# Tuning a minibinder against a Spo0A C-terminal domain protein

The target is a protein from Eubacteriales that contains the C-terminal domain of the sporulation initiation factor Spo0A. Its binding site spans helices and loops, with leucines, alanines and other nonpolar residues lying among charged side chains.

Target sequence, possibly one domain of the full protein: MKIYSEDAYHLLHRLGATANYTGFSYLVRALQLCAEEPERLLLVTKWLYPDVAKQYGTNWKAVERNIRTVGRVIWNSNRPLLEDLARRELSQKPCTAQLLAILHASLLPSGSSTDEE

Starting binder, 65 residues long: SKEELEEIERILFVLPQDLAGLIEEADKEGDSEKQERLKRIYRIVFKAYIEVKRARKRVEEEEEQ

Backbone model:
Amino acid sequence: MKIYSEDAYHLLHRLGATANYTGFSYLVRALQLCAEEPERLLLVTKWLYPDVAKQYGTNWKAVERNIRTVGRVIWNSNRPLLEDLARRELSQKPCTAQLLAILHASLLPSGSSTDEE
Amino acid sequence: SKEELEEIERILFVLPQDLAGLIEEADKEGDSEKQERLKRIYRIVFKAYIEVKRARKRVEEEEEQ
Repeated sequence: MKIYSEDAYHLLHRLGATANYTGFSYLVRALQLCAEEPERLLLVTKWLYPDVAKQYGTNWKAVERNIRTVGRVIWNSNRPLLEDLARRELSQKPCTAQLLAILHASLLPSGSSTDEE
Repeated sequence: SKEELEEIERILFVLPQDLAGLIEEADKEGDSEKQERLKRIYRIVFKAYIEVKRARKRVEEEEEQ
């Protein structure tokens, strides 16, 4: 779980998403789970969203829908920062898997200084 | 060189984003073989990104002495 929760929280606020969106909490939790096990990012409908849904007493489709709404808020509120995080221009709003990939990569610590010998 | 590592790092940073989208599309289409191939590629690319990022950082640290 690590310290990434605070970074994810602050990053989403800079992107224009706020905690009053249900998908904000789902997205923060999804990013935490991806930090613990990155393979979840490859299994969004079969593993990631179901795990989030279990923790919030809902279903995976509701998780996906609410995250997609946050993605639209981010796109409309601070597209330039989202493109900065993606390190490229984005011709269209990213889907939820792309959004998660952009945010996950942006939240990885420069702690690759932790090594690999 | 450092510049070459930086360019490779950028390419490897961007590719997983597109792959994530393609994987989601394959899942929605029910194309399990395509989805599994794309997942394997994603893992290779992401690992390469991490390795190149580490190599670039080592070069930068040596230059900052």

The binder meets the site with two helices. The first runs from the target's Arg87 and Arg88, past Ala97, to Thr45. The second reaches from the target's Glu39, Leu42 and Leu43 to its loop around Leu108.

Each variant changes the working design, meaning the best binder so far, and is compared with it. All structures and shifts in binding described here are predictions, and none has been measured.

Variant 1. Gln17→Leu/Gln35→Ile/Arg43→Met is computed to be strongly unfavorable. In the working design, Gln17 hydrogen-bonds to the target's Ala86 backbone and Arg88, Arg43 forms a salt bridge with target Glu39, and Gln35 only grazes target Leu42. Nonpolar replacements cannot make those polar bonds, which may explain the loss. The variant has no reliable modelled placement, however, and no single change can be blamed.

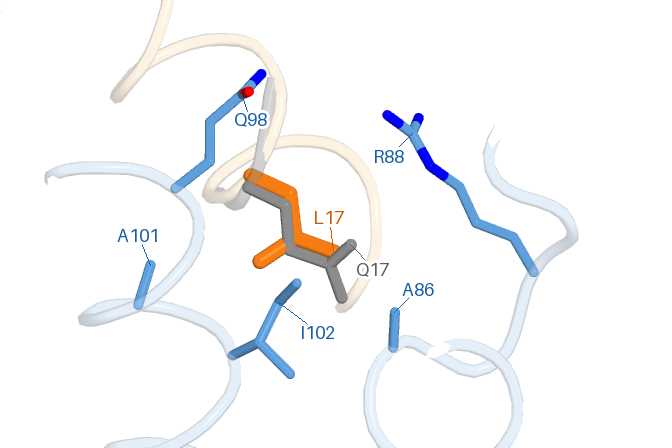
Gln17→Leu, with the old side chain in gray, the new one in orange, and target residues including Ala86, Arg88 and Ile102 in blue. In every panel, a dashed line is a polar contact in that particular model; only those that persist from model to model count as bonds in the text.

Variant 2. With Gln17→Tyr/Ile50→Phe, computed binding goes down sharply, and the binder's placement is again uncertain. Gln17 nestles against the target's Ala86 and Ile102, where a tyrosine ring may be too large. Ile50, on the second helix, has no consistent target contact, though added bulk there could also contribute.

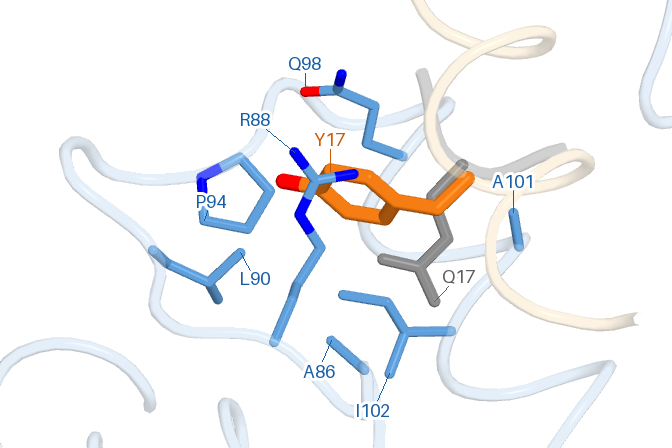
Gln17→Tyr near the target's Ala86, Arg88, Gln98 and Ile102.

Variant 3. Glu9→Val leaves computed binding about level. Glu9, early in the first helix, forms a salt bridge with target Arg87, while valine finds no lasting partner. The bridge appears dispensable, and the starting binder remains the working design.

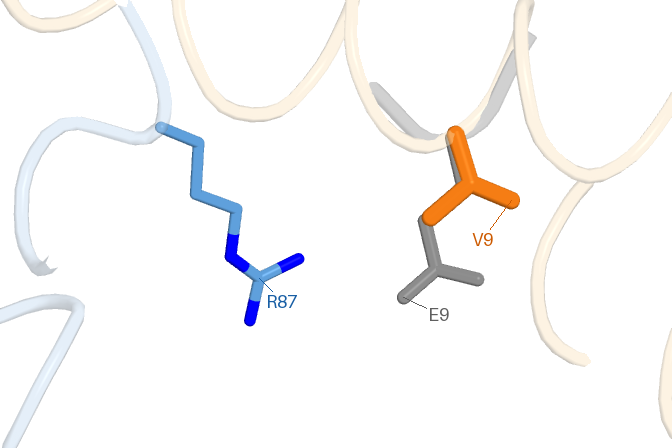
Glu9→Val beside the target's Arg87.

Variant 4. For Phe13→Trp/Gln17→Asn/Lys53→Glu, the predicted effect is strongly negative. Phe13 rests on the target's Ala86, Arg87 and Ala105, and Lys53 brushes the loop around target Pro109. Tryptophan may crowd its neighbors, and asparagine may be too short for glutamine's hydrogen bonds, but there is no dependable structure to check either idea against.

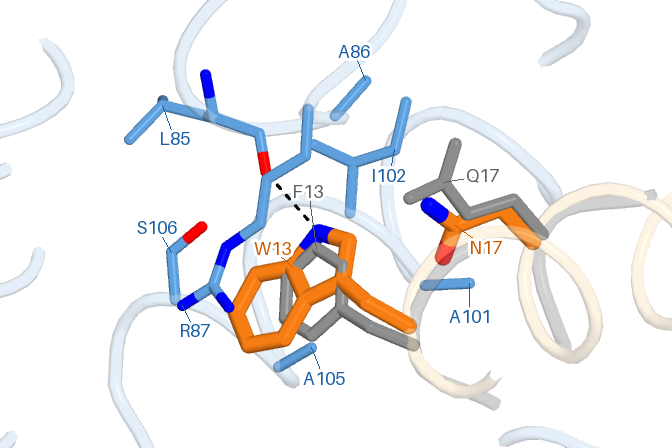
Phe13→Trp/Gln17→Asn with the target's Ala86, Arg87, Ile102 and Ala105.

Variant 5. Glu24→Asn/Lys57→Glu is computed to be favorable. Glu24 hydrogen-bonds to target Thr96 but sits close to another negative charge, target Glu64. Neutral asparagine gives up that bond and lies against the target's Val44 and Ala97, while binder Ile23 gains contact with target Leu42. Position 57 loses its hydrogen bond to target Ser110. Relief of charge repulsion is a plausible reason for the gain, although neither change is tested alone. Both enter the working design.

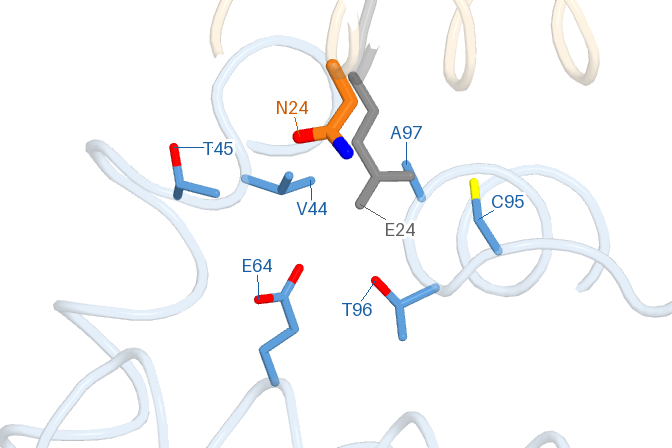
Glu24→Asn among the target's Val44, Glu64, Thr96 and Ala97.

Variant 6. Arg10→Met/Tyr49→Glu sends computed binding down. Both original side chains just skim target Arg87. Methionine settles against it, glutamate makes no stable contact, and binder Glu9 loses its salt bridge. Since that bridge seemed expendable in variant 3, the contacts offer no clear explanation.

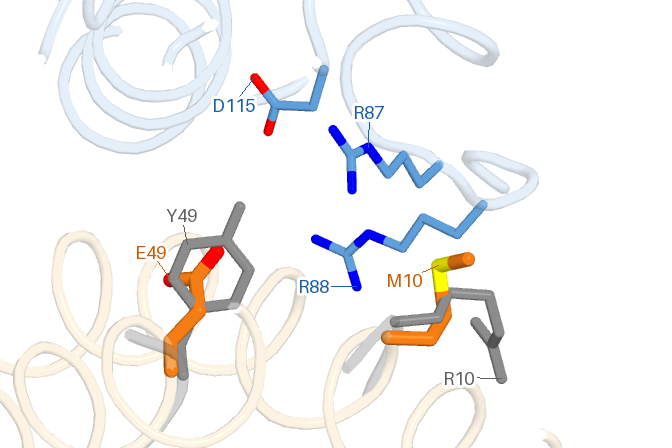
Arg10→Met/Tyr49→Glu with the target's Arg87, Arg88 and Asp115.

Variant 7. Phe46→Tyr is computed to be roughly neutral. This second-helix ring lies against target Leu108, and with the added hydroxyl it touches only lightly. The looser contact seems tolerable, but phenylalanine stays.

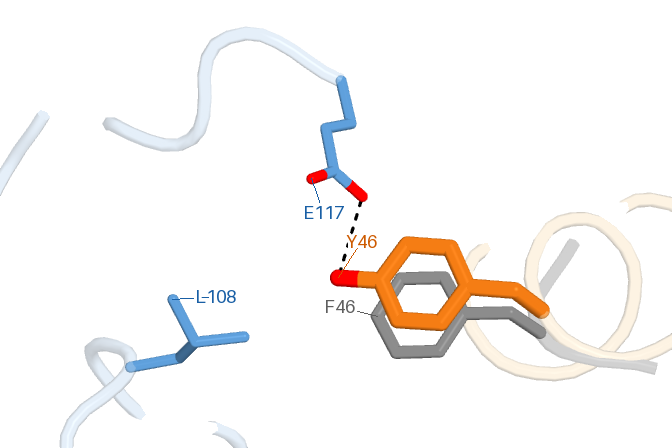
Phe46→Tyr with the target's Leu108 and Glu117.

Variant 8. The predicted effect of Lys39→Val is negative. Lysine's long chain reaches from the second helix to the target's Leu42 and Leu43. Valine keeps only Leu42, although binder Asp27 picks up the other leucine. The cost could come from reduced contact or from valine's branched shape, which suits helices poorly.

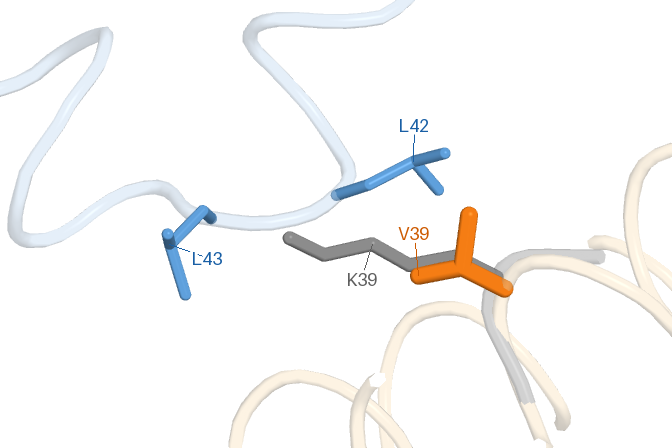
Lys39→Val beside the target's Leu42 and Leu43.

Variant 9. After Asp27→Ala, computed binding is essentially unchanged. Asp27, late in the first helix, hydrogen-bonds to target Thr45 and forms a salt bridge with target Lys46, and alanine does neither. Such bonds may only just repay the cost of pulling a charge away from water, or closer packing of binder Arg43 against target Glu39 may compensate. Aspartate stays.

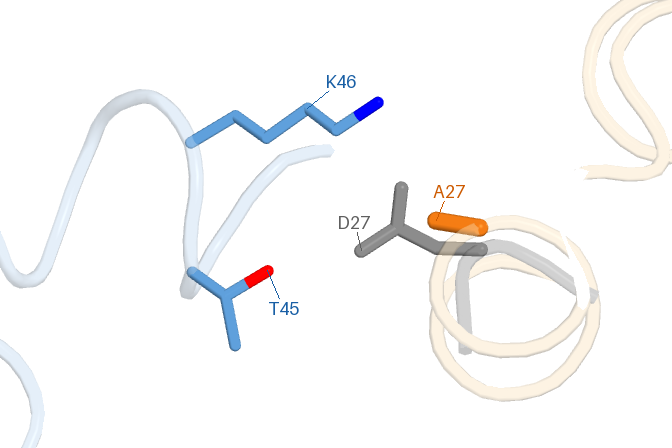
Asp27→Ala beside the target's Thr45 and Lys46.

Variant 10. Asp27→His is computed to be unfavorable. Histidine keeps a hydrogen bond to target Thr45 but loses target Lys46, and binder Lys28 now sits near the positive target Arg68. Because alanine sheds the salt bridge without penalty, the ring's bulk or this new repulsion is the likelier cause.

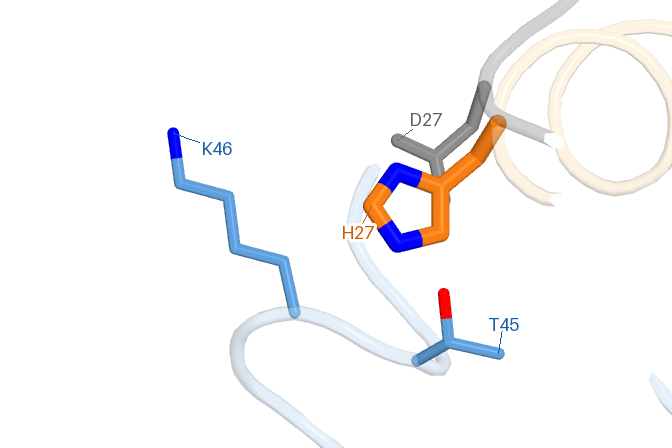
Asp27→His beside the target's Thr45 and Lys46.

Variant 11. With Lys28→Arg, computed binding goes up. Lysine has no regular partner on the target, whereas arginine forms a salt bridge with target Glu64. Its longer reach and broad charged tip probably make the pairing possible. The change is carried forward.

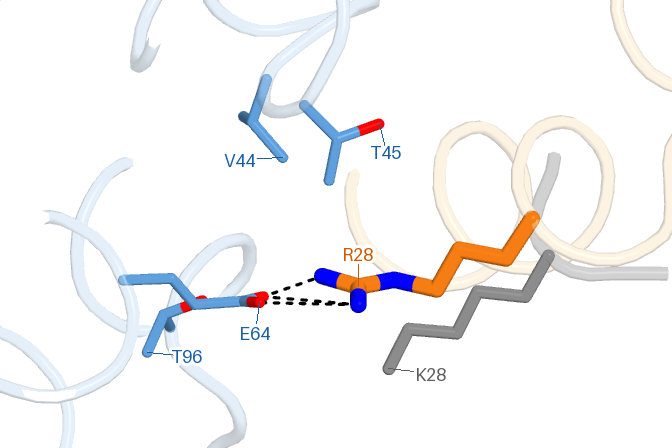
Lys28→Arg with the target's Val44, Thr45, Glu64 and Thr96.

Variant 12. Phe13→Asn/Val14→Ile/Gln35→Arg has a positive predicted effect. Asn13 retains only target Arg87 from phenylalanine's contacts, while Ile14 covers both target Arg87 and Arg88, where valine reached only the latter. Arg35 merely brushes target Leu43. Elsewhere, binder Lys53 gains a hydrogen bond to the target's Pro109 backbone, and a few contacts lapse, including binder Glu9's salt bridge. Better packing along the target's arginines may help, but the credit cannot be divided. All three changes are kept.

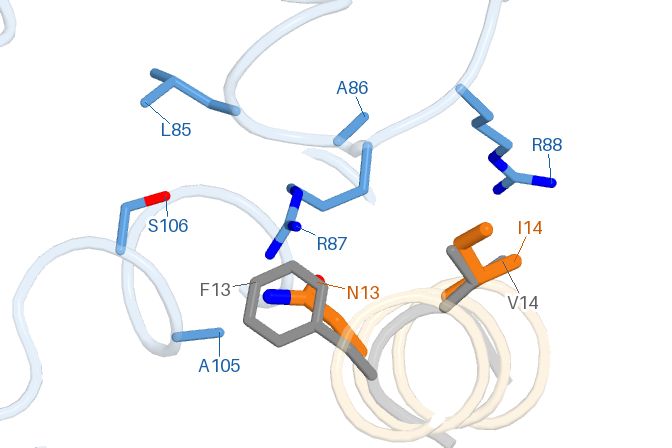
Phe13→Asn/Val14→Ile near the target's Ala86, Arg87, Arg88 and Ala105.

Variant 13. Lys39→Ala is computed to be favorable and joins the working design. Alanine nearly gives up lysine's contact with target Leu42, but binder Arg35 now hydrogen-bonds to that leucine's backbone, and both Arg35 and binder Asp27 lean on target Leu43. A small, helix-friendly residue may let its neighbors close in. Valine's penalty in variant 8 therefore looks more like a matter of shape than of lost contact, though that binder also lacked Arg35.

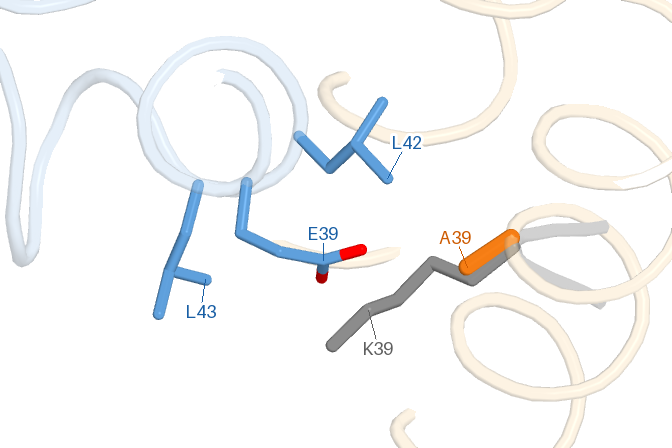
Lys39→Ala with the target's Glu39, Leu42 and Leu43.

Variant 14. With Pro16→Val/Tyr49→Phe, computed binding holds steady. Either residue at position 16 only grazes target Ala101. Phe49 keeps tyrosine's contact with target Leu108 and adds target Ala105, while binder Ile14 slips off target Arg87. These shifts may cancel, and neither change is kept.

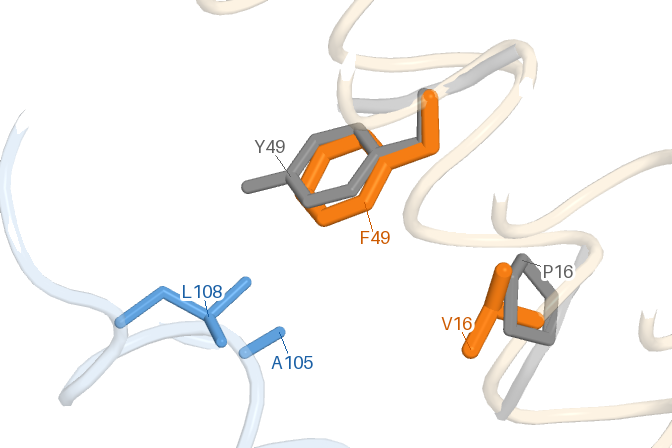
Pro16→Val/Tyr49→Phe with the target's Ala105 and Leu108.

Variant 15. Gln17→Asp has a large negative predicted effect. Aspartate still touches target Ile102 but loses the hydrogen bonds to the target's Ala86 backbone and Arg88, and binder Arg10 and Ile14 come away from target Arg87. Shorter than glutamine and lacking its hydrogen-bond donor, aspartate seems a poor fit even beside an arginine. This change isolates position 17 and suggests that it contributed to the losses in variants 1, 2 and 4.

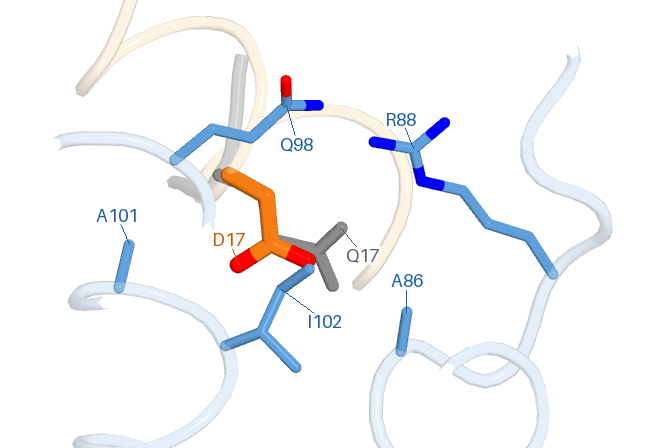
Gln17→Asp among the target's Ala86, Arg88, Gln98 and Ile102.

Variant 16. Ala20→Leu/Glu61→Ala is computed to be unfavorable. Ala20 hardly reaches the target, whereas leucine presses against its Leu41, Leu42 and Ala101. Meanwhile, position 61 loses target Thr114, and binder Asp27 loses target Leu43. Leucine may wedge the surfaces apart despite its added contacts, or the loss of Glu61 may be responsible.

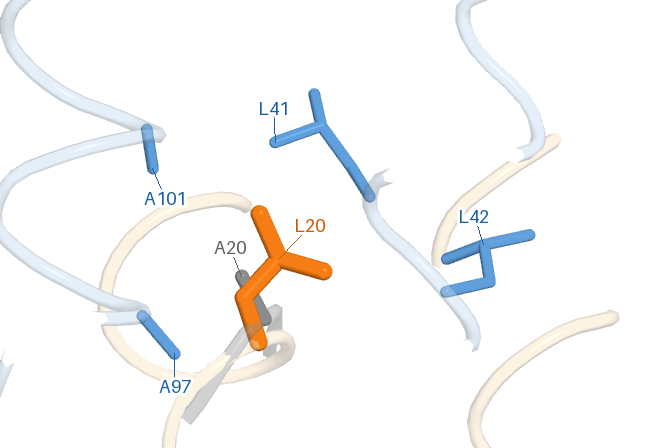
Ala20→Leu among the target's Leu41, Leu42, Ala97 and Ala101.

Variant 17. Lys2→Leu makes no appreciable difference to computed binding. At the very start of the first helix, neither side chain holds a contact with the target, and the change is not kept.

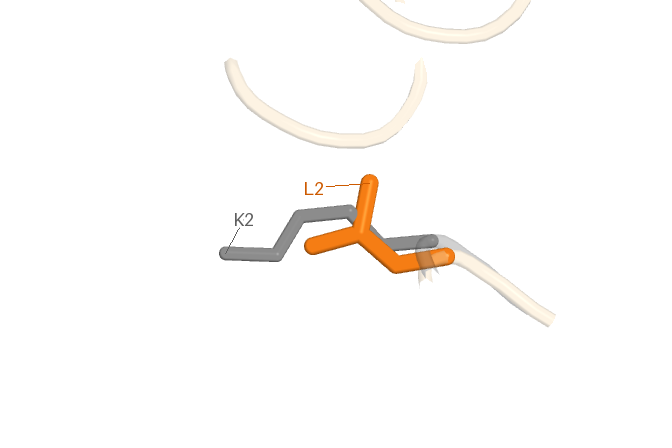
Lys2→Leu, with no target residue close enough to be drawn.

The best design overall is variant 13, whose predicted binding is far better than the starting binder's. It carries Phe13→Asn/Val14→Ile/Glu24→Asn/Lys28→Arg/Gln35→Arg/Lys39→Ala/Lys57→Glu, and its interface is modelled with confidence.

Final binder: SKEELEEIERILNILPQDLAGLINEADREGDSEKRERLARIYRIVFKAYIEVKRARERVEEEEEQ

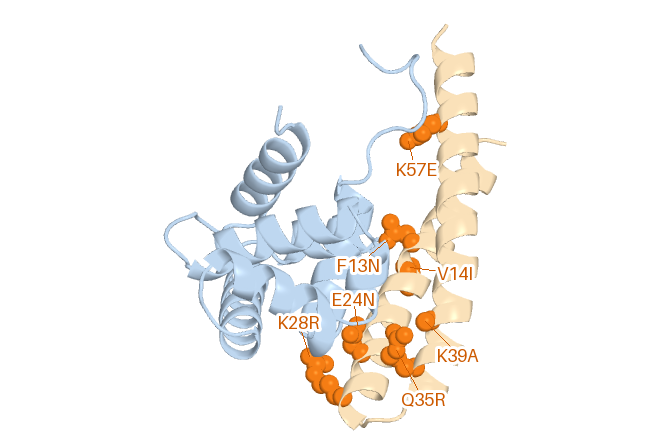
The final complex, with the target in pale blue, the binder in pale orange, and side chains that differ from the start as orange spheres.

For this target, the predictions most clearly favor glutamine at binder position 17, bonded to the target's Ala86 backbone and Arg88. In the best design, binder Arg10, Asn13 and Ile14 line target Arg87, and binder Asp18 pairs with target Arg88. Near target Glu64, the predictions favor arginine at position 28 and, on the evidence of a paired change, neutral asparagine at 24.

Around the target's Leu42 and Leu43, the favored arrangement is a small alanine at position 39, with binder Arg35 reaching the target backbone and binder Ile23 and Tyr42 supplying nonpolar contact. Aromatic rings at positions 46 and 49 cover target Leu108, and phenylalanine and tyrosine appear about equally suitable there.

The predictions argue against replacing Gln17, against valine at 39 or histidine at 27, and less certainly against an acid at 24 or extra bulk at 20. The salt bridges from binder positions 9 and 27 can each be given up at little computed cost.